# Edits to an antibody Fv against bacterial translation initiation factor IF-1

The target is bacterial translation initiation factor IF-1.

Target sequence: MPRPPDLVDGVVVEPLPDGMFWVELENGVKVLAHVADRLRTHFPRLLAGDRVRVELAETDRSRGRIKEIRR

Starting Fv, numbered sequentially along each chain: VH: QVQLVQSGAEVKKPGASVKVSCKASGYTFTRGDMNWVRQATGQGLEWMGWMQPYNGVTGYAQKFQGRVTMTRNTSISTAYMELSSLRSEDTAVYYCARHPDRDRSRWSTGMGVWGQGTTVTVSS VL: QSVLTQPPSVSAAPGQKVTISCSGSSSNIGDQRVYWYQQLPGTAPKLLIYSNNKRPSGIPDRFSGSKSGTSATLGITGLQTGDEADYYCGTWDTSGTADYVFGGGTKLTVL

Folding the sequences together gives this model.
């Protein structure tokens, strides 16, 4: 089995239309992120200030997928 | 006292590689990101990339992709930057710089702690 | 040339005010938080402003930051001879793969 992707810490800044979010990573970059399908079913709502972990897109570190919620 | 202490000056020939170390103390090394920034004499600052010490994930500046490798040894709280295929224009002071995470609501505090710099001279 | 444009130099007398501009684009200053760094001669850079307008502990309130659209400004009031340094803006740029970028730097001379 492949290793799970490495995740980066971030904080939700603002929800956006169509289930997207601005997430600020610990290094200060704001990335455009969506919630992973499995997580969306279990934790359907994110609010500004929520701590998350993000899987960055392989070829585009400005986009990602929220894989964990750390509250 | 949070400190980043870098390895000493290096003189290299074109085509060689250099590996600069950055030893952290005064905080939990695996918390926060490590950045590498260089500055040629009389020139501006140039970001090279970041590395997350806890997992080794990196993001390299496009200019250095393919020539730079950033790593760490968590057991000795040390980050490394290696630059290969050196040219004279790589002559610069190389800094490590860290994001402190002392304020959870302000995770994006920028590069708040800097090493003293390591001079790398590339000459034929 | 730098992705972020700064004037190469500015000058003012002690006690005066100066501003330093930083011009970018929607993929950097427009969307991202702006940082400012001070570099005194012969030293490593020091974080001066983060998140557009916030000061780290130990930075006096005569240093201020702001942004509007795709431009950012560092303000310094009550200039002192010890403020003579190079000043850099910095931010993330998401037009490519999310690289951090610095402005070209501004040399402040206190006359």
């Amino acid at each position: 089995m492949p290793r799970p992707p490495d995740l980066v810490d971030g904080v939700v800044v603002e929800p956006l239309p169509d289930g997207m979010f601005w997430v600020e990573l610990e290094n200060g970059v704001k990335v455009l992120a969506h919630v992973a399908d499995r997580l969306r079913t279990h934790f359907p709502r994110l609010l500004a200030g929520d701590r998350v972990r993000v899987e960055l897109a392989e070829t585009d570190r400005s986009r990602g997928r929220i894989k964990e919620i750390r509250r | 006292q949070v400190q980043l202490v870098q390895s000493g000056a290096e003189v290299k020939k074109p085509g060689a590689s250099v590996k600069v170390s950055c030893k952290a103390s005064g905080y939990t090394f695996t918390r926060g990101d490590m950045n590498w920034v260089r500055q040629a004499t009389g020139q501006g600052l140039e970001w090279m990339g970041w590395m997350q010490p806890y997992n080794g994930v990196t993001g390299y500046a496009q200019k250095f992709q393919g020539r730079v490798t950033m790593t760490r040894n968590t057991s000795i709280s040390t980050a490394y930057m290696e630059l290969s295929s050196l040219r004279s224009e790589d002559t610069a002071v190389y800094y490590c710089a860290r994001h402190p995470d002392r304020d959870r609501s302000r995770w994006s505090t920028g590069m708040g702690v800097w090493g003293q710099g390591t001079t790398v001279t590339v000459s034929s | 040339q730098s992705v972020l444009t700064q004037p190469p130099s500015v000058s003012a007398a002690p006690g005066q005010k100066v501003t330093i501009s930083c011009s970018g684009s929607s993929s950097n200053i427009g969307d991202q938080r702006v940082y400012w760094y001070q570099q005194l001669p012969g030293t490593a850079p020091k974080l001066l402003i983060y998140s557009n307008n916030k000061r780290p502990s130990g930075i006096p309130d005569r240093f201020s930051g702001s942004k509007s659209g795709t431009s950012a400004t560092l303000g310094i009031t009550g200039l002192q001879t010890g403020d003579e340094a190079d000043y850099y803006c910095g931010t993330w740029d998401t037009s490519g793969t999310a690289d951090y970028v610095f402005g070209g730097g501004t040399k402040l001379t206190v006359l």

All structures and binding changes described here are computational predictions, not experimental observations.

## VH D33I

VH D33I is predicted to be beneficial relative to the starting design. In CDR-H1, Asp33 holds a negative charge near target Glu26, whereas isoleucine rests against Glu26 and Asn27, so the gain probably comes from exchanging repulsion for packing. Elsewhere, VH Gln52 gains a hydrogen bond to the target Asp9 backbone, and VL Ala98 loses one to target Arg61. This design becomes the running best.

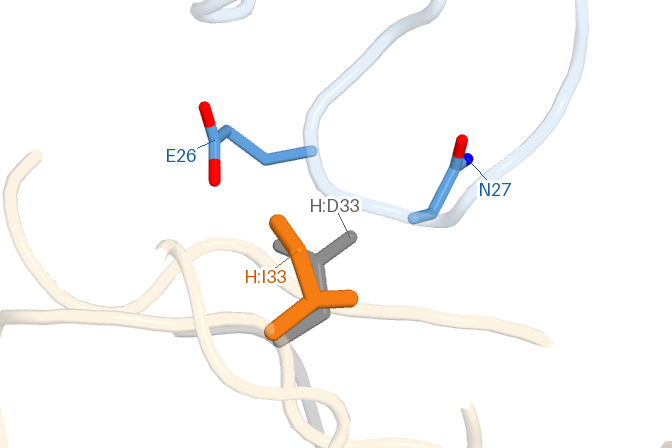
VH D33I beside target Glu26 and Asn27, with the old side chain gray, the new one orange and target residues blue. Each close-up shows one of several predicted models, with close polar atoms joined by dashes; the description keeps to bonds found in a majority of the models.

## VH R104Q

The predicted effect of VH R104Q is neutral, and the edit is not kept. Arg104 in CDR-H3 lies against target Val11, while glutamine finds no lasting partner. The bond from VH Gln52 to target Asp9 also disappears, suggesting that neither contact contributes much.

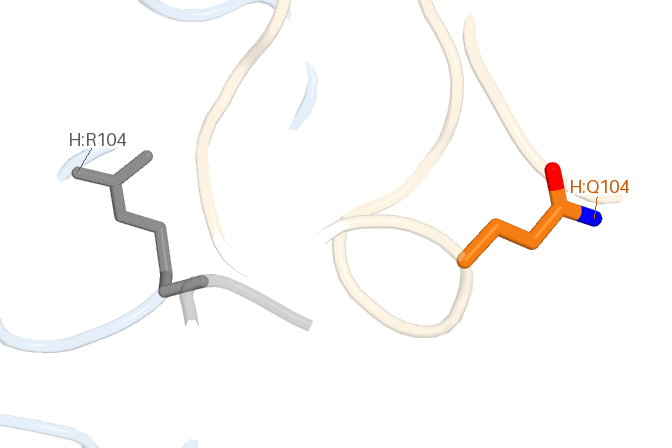
VH R104Q, with the old binder superimposed on the new pose and no target residue near enough to draw.

## VL W92G

VL W92G is predicted to be neutral, leaving the running best unchanged. Trp92 in CDR-L3 hydrogen-bonds to the target Asn27 backbone and covers Asn27, Gly28 and Val29; glycine only grazes the last two. New contacts from VH Tyr54, Arg106 and Trp107 may offset the missing ring.

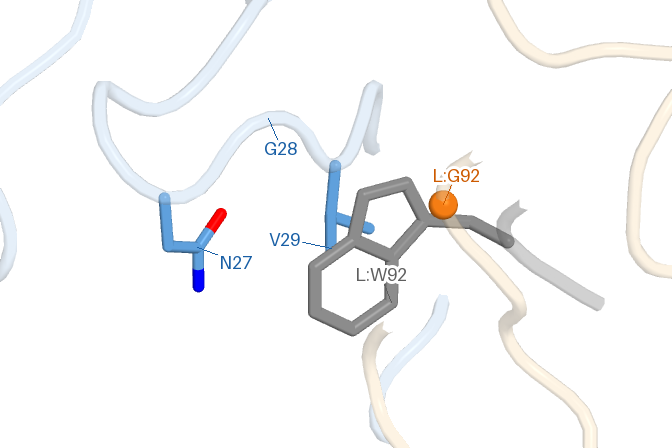
VL W92G with target Asn27, Gly28 and Val29.

## VH V57H

A deleterious effect is predicted for VH V57H, which is discarded. Val57 in CDR-H2 packs against target Asp6, but histidine makes no stable contact. The pose shifts, and VH Trp50 and Gln52 lose their packing against target Val8. The larger, more polar ring may fit poorly here.

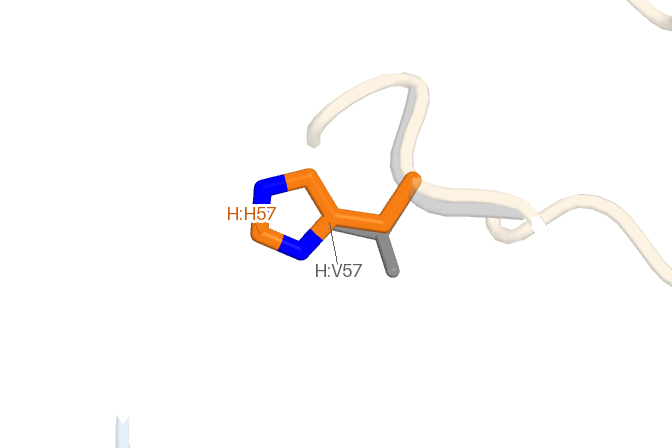
VH V57H, with the old binder overlaid on the new pose and no target residue within drawing range.

## VH R104D

VH R104D is predicted to be neutral and is not retained. Aspartate gives up the contact with target Val11, while neighboring VH Asp103 gains a salt bridge to target Arg51. Positive, uncharged and negative side chains fare alike, so position 104 appears peripheral.

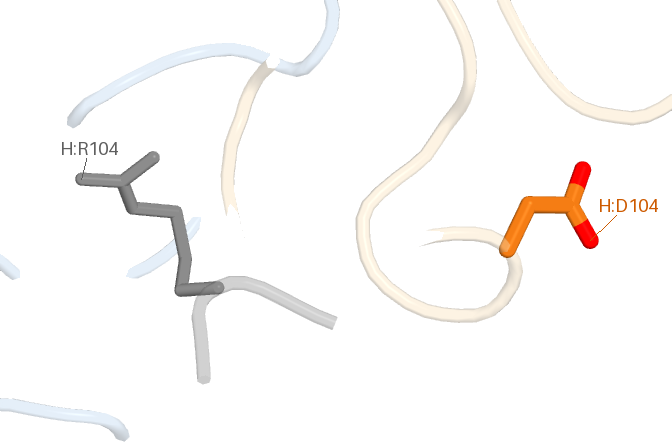
VH R104D, with the old binder placed on the new pose and no target residue close enough to show.

## VH Y54G

VH Y54G is predicted to be deleterious, so the tyrosine stays. This CDR-H2 residue both hydrogen-bonds to and packs against target Asp9, and glycine does neither. VH Gln52 and His99 also lose contacts, suggesting that the ring helps seat the surrounding loops.

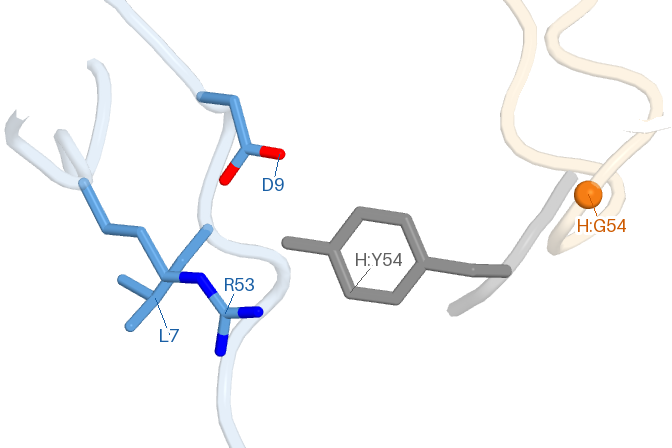
VH Y54G with target Leu7, Asp9 and Arg53.

## VH S108G + VL T97S

Together, VH S108G + VL T97S are predicted to be beneficial. In the running best, CDR-H3 Ser108 has no persistent contact, whereas glycine forms a backbone-to-backbone hydrogen bond with target Glu26. In CDR-L3, Thr97 bonds through its backbone to target Arg61; serine bonds to the Arg61 backbone and, through its own backbone, to target Ser62. Target Arg61 also gains a bond from VH Thr58 but loses one from VH Tyr60 and its salt bridge with VL Asp99.

Smaller side chains may let the loops approach more closely, although the two contributions cannot be separated. Both edits are carried forward.

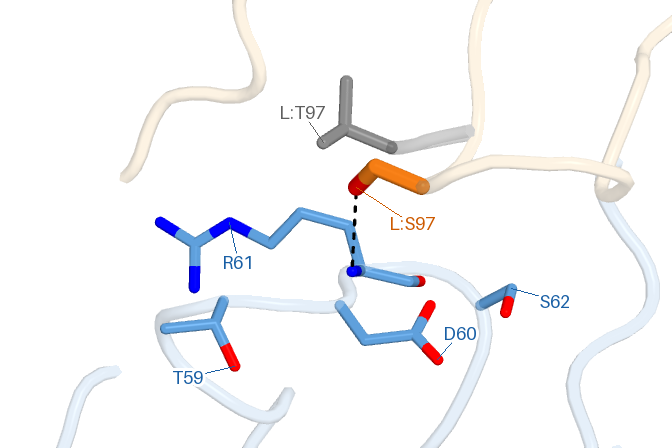
VL T97S with target Thr59, Asp60, Arg61 and Ser62.

## VL G96A

The prediction for VL G96A is neutral, and the running best stands. Both glycine and alanine at this CDR-L3 position merely brush target Asp60 and Ser62, so the added methyl group apparently finds little to pack against.

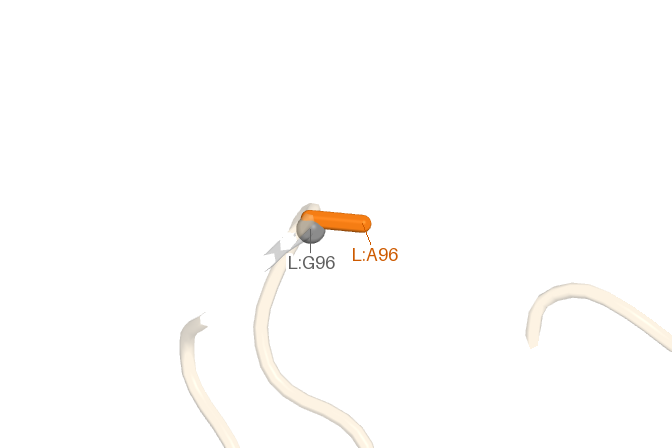
VL G96A, with no target residue near enough to draw.

## VH N55R + VL W92L

VH N55R + VL W92L is predicted to be strongly deleterious and is dropped. Beforehand, VH Asn55 in CDR-H2 and VL Trp92 hydrogen-bond to the target backbone at Leu7 and Asn27, respectively. The edited Fv cannot be placed reliably, so its contacts are unknown. Losing both bonds could explain the decline, but neither edit is isolated.

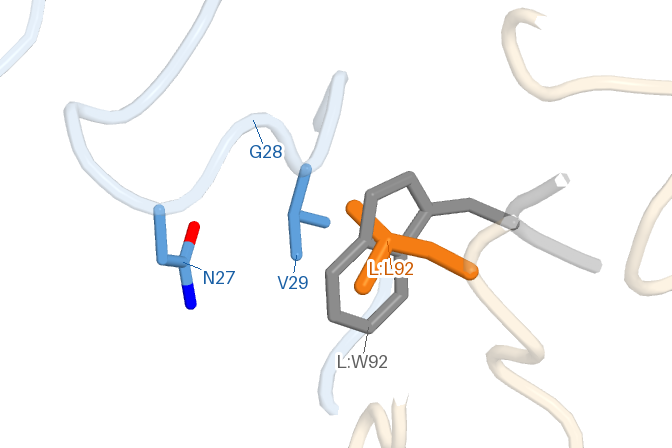
VL W92L with target Asn27, Gly28 and Val29.

## VH I33N + VH R104Q

A strongly deleterious outcome is predicted for VH I33N + VH R104Q, and neither is kept. Ile33 packs against target Glu26 and Asn27, whereas asparagine scarcely reaches Asn27. Gln104 removes a positive charge near target Arg51 but makes no steady contact. Because R104Q alone is neutral in an earlier design, lost packing at position 33 is the likelier cause.

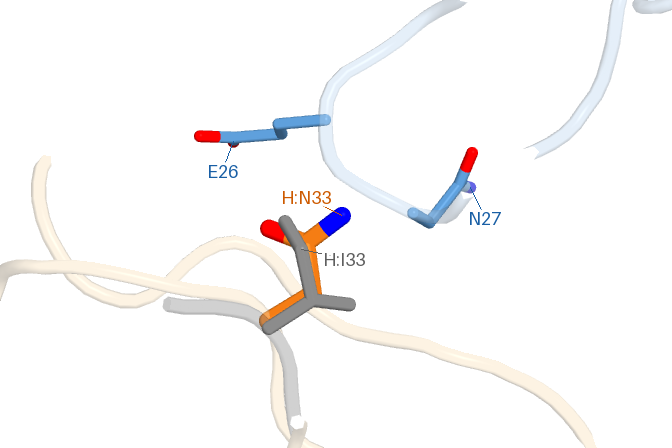
VH I33N with target Glu26 and Asn27.

## VL Q32S

VL Q32S is predicted to be strongly deleterious and is rejected. Gln32 in CDR-L1 lies along target Lys30 and hydrogen-bonds to its backbone. Serine is probably too short to do the same, although no reliable pose is available to confirm this.

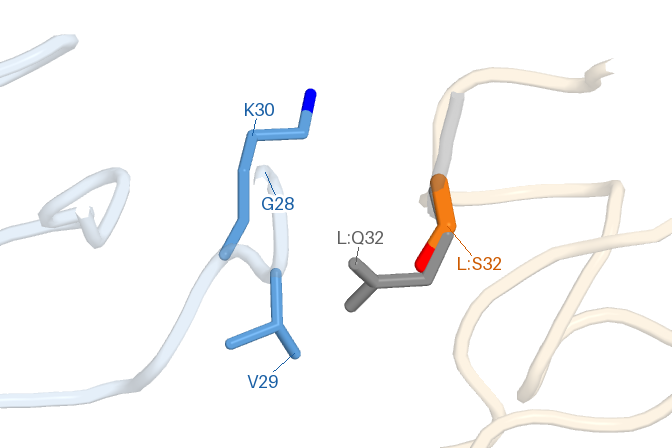
VL Q32S overlaid on the earlier design's pose, with target Gly28, Val29 and Lys30.

## VL S97T + VL A98N

The pair VL S97T + VL A98N is predicted to be deleterious and is set aside. Restoring threonine removes the bonds from position 97 to target Arg61 and Ser62. Asn98 adds a bond to the Arg61 backbone but lacks alanine's packing against Ser62, and VH contacts with target Leu7, Val8 and Leu56 disappear as others form. Added bulk in CDR-L3 may displace the Fv, with either edit potentially responsible.

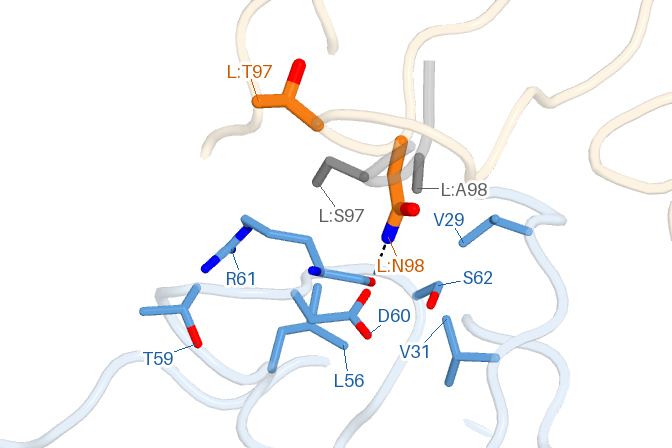
VL S97T + VL A98N with target Val29, Val31, Leu56, Thr59, Asp60, Arg61 and Ser62.

## VH D101R

VH D101R is predicted to be beneficial and joins the running best. Asp101 in CDR-H3 touches target Glu26, placing two negative charges together. Arginine keeps that packing and forms salt bridges with target Asp9 and Glu26. This attraction apparently outweighs its proximity to target Arg70 and the loss of VH Gln52 packing against target Val8.

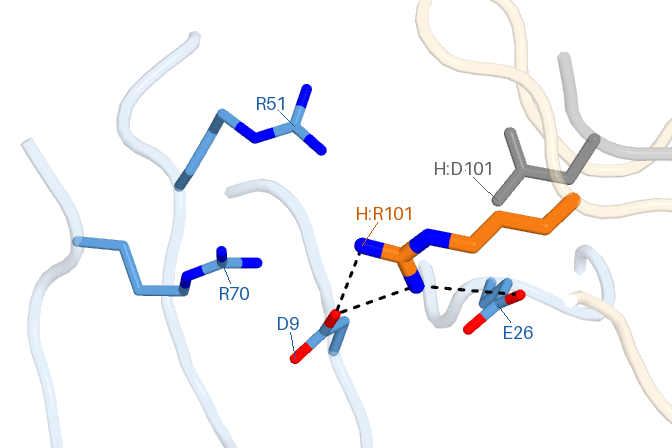
VH D101R with target Asp9, Glu26, Arg51 and Arg70.

## VL Q32G + VL T94V

For VL Q32G + VL T94V, the predicted effect is strongly deleterious, and both edits are discarded. Glycine removes the side chain that holds target Lys30, while valine replaces a CDR-L3 threonine resting against target Ser62. No trustworthy pose emerges. The Q32S result points toward position 32, but a contribution from T94V cannot be excluded.

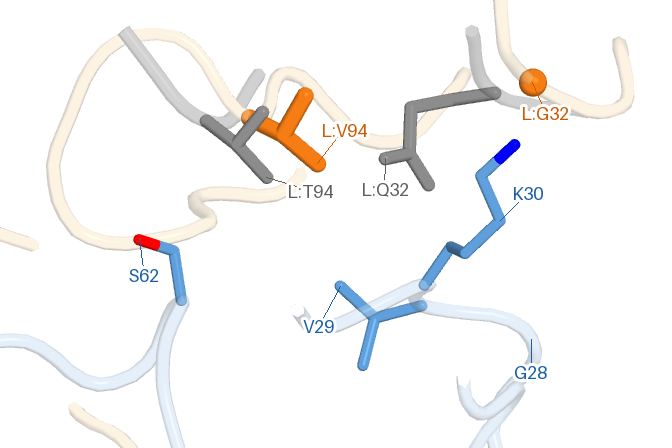
VL Q32G + VL T94V with target Gly28, Val29, Lys30 and Ser62.

## VL S97W

VL S97W is predicted to be deleterious, so serine remains. Serine bonds to the target Arg61 backbone; tryptophan instead packs against Arg61 and bonds to it through its own backbone. VH Tyr60 and VL Asp99 regain their Arg61 contacts, while VH Thr58 loses its bond and VH Trp50 leaves target Leu56. This resembles the earlier Thr97 arrangement, suggesting that a larger residue seats the loop less favorably.

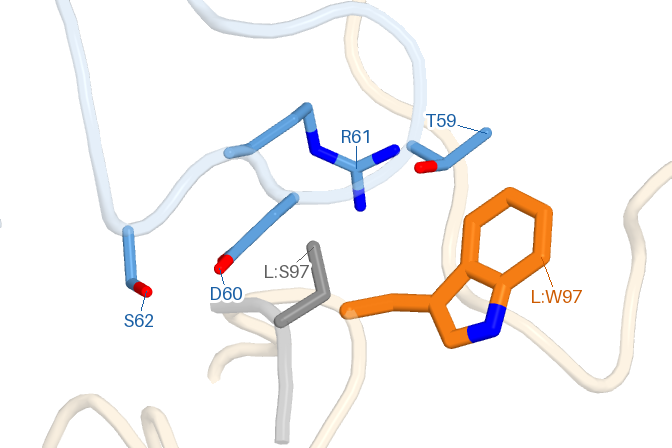
VL S97W with target Thr59, Asp60, Arg61 and Ser62.

## VL W92Q

VL W92Q is predicted to be strongly deleterious and is not adopted. Glutamine contacts target Gly28 and Val29 but lacks tryptophan's bond to the Asn27 backbone. The pose shifts, and VH Gln52 and Asn55 both lose their bonds to target Leu7. Since glycine is tolerated in an earlier design, ring loss alone is an incomplete explanation; the shift or the intervening edits may matter.

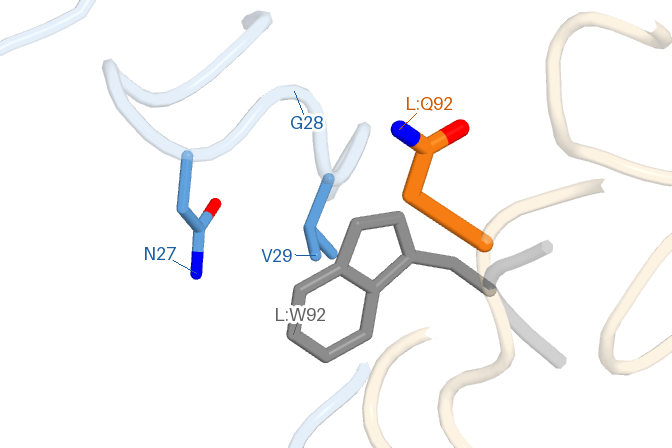
VL W92Q with target Asn27, Gly28 and Val29.

## VH D33I + VH D101R + VH S108G + VL T97S

The best design overall combines these four edits. It is predicted to bind far better than the starting Fv, with moderate confidence in the modelled interface.

Final sequence: VH: QVQLVQSGAEVKKPGASVKVSCKASGYTFTRGIMNWVRQATGQGLEWMGWMQPYNGVTGYAQKFQGRVTMTRNTSISTAYMELSSLRSEDTAVYYCARHPRRDRSRWGTGMGVWGQGTTVTVSS VL: QSVLTQPPSVSAAPGQKVTISCSGSSSNIGDQRVYWYQQLPGTAPKLLIYSNNKRPSGIPDRFSGSKSGTSATLGITGLQTGDEADYYCGTWDTSGSADYVFGGGTKLTVL

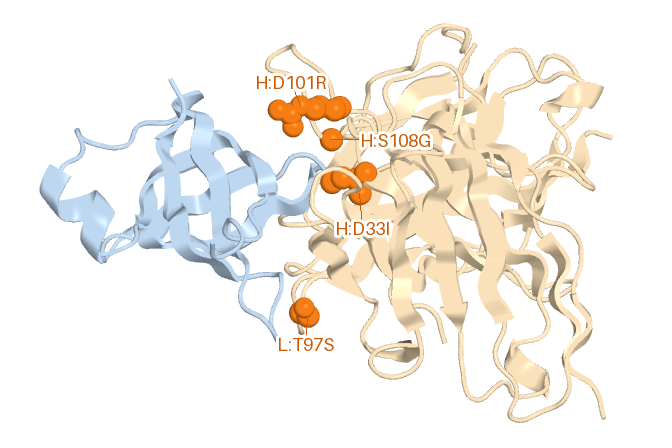
The final complex, with the target pale blue, the binder pale orange and side chains that differ from the start as orange spheres.

## What the predictions favor

Around target Glu26, Asn27 and Asp9, the predictions favor hydrophobic packing at VH 33 and a long, positive side chain at VH 101. They also favor small residues at VH 108 and VL 97, where glycine and serine are beneficial as a pair.

Hydrogen bonds to the target backbone carry much of the remaining interface: VL Gln32 to Lys30, VL Trp92 to Asn27, and VH Gln52 and Asn55 to Leu7. Tyrosine at VH 54 and compact valine at VH 57 are preferred to their tested replacements, while VH 104 and VL 96 tolerate the edits tried.

The predictions argue against acidic residues facing target Glu26, asparagine at VH 33, a shortened side chain at VL 32 and added bulk at VL 97. Replacing VL Trp92 appears risky, despite the neutral result for glycine.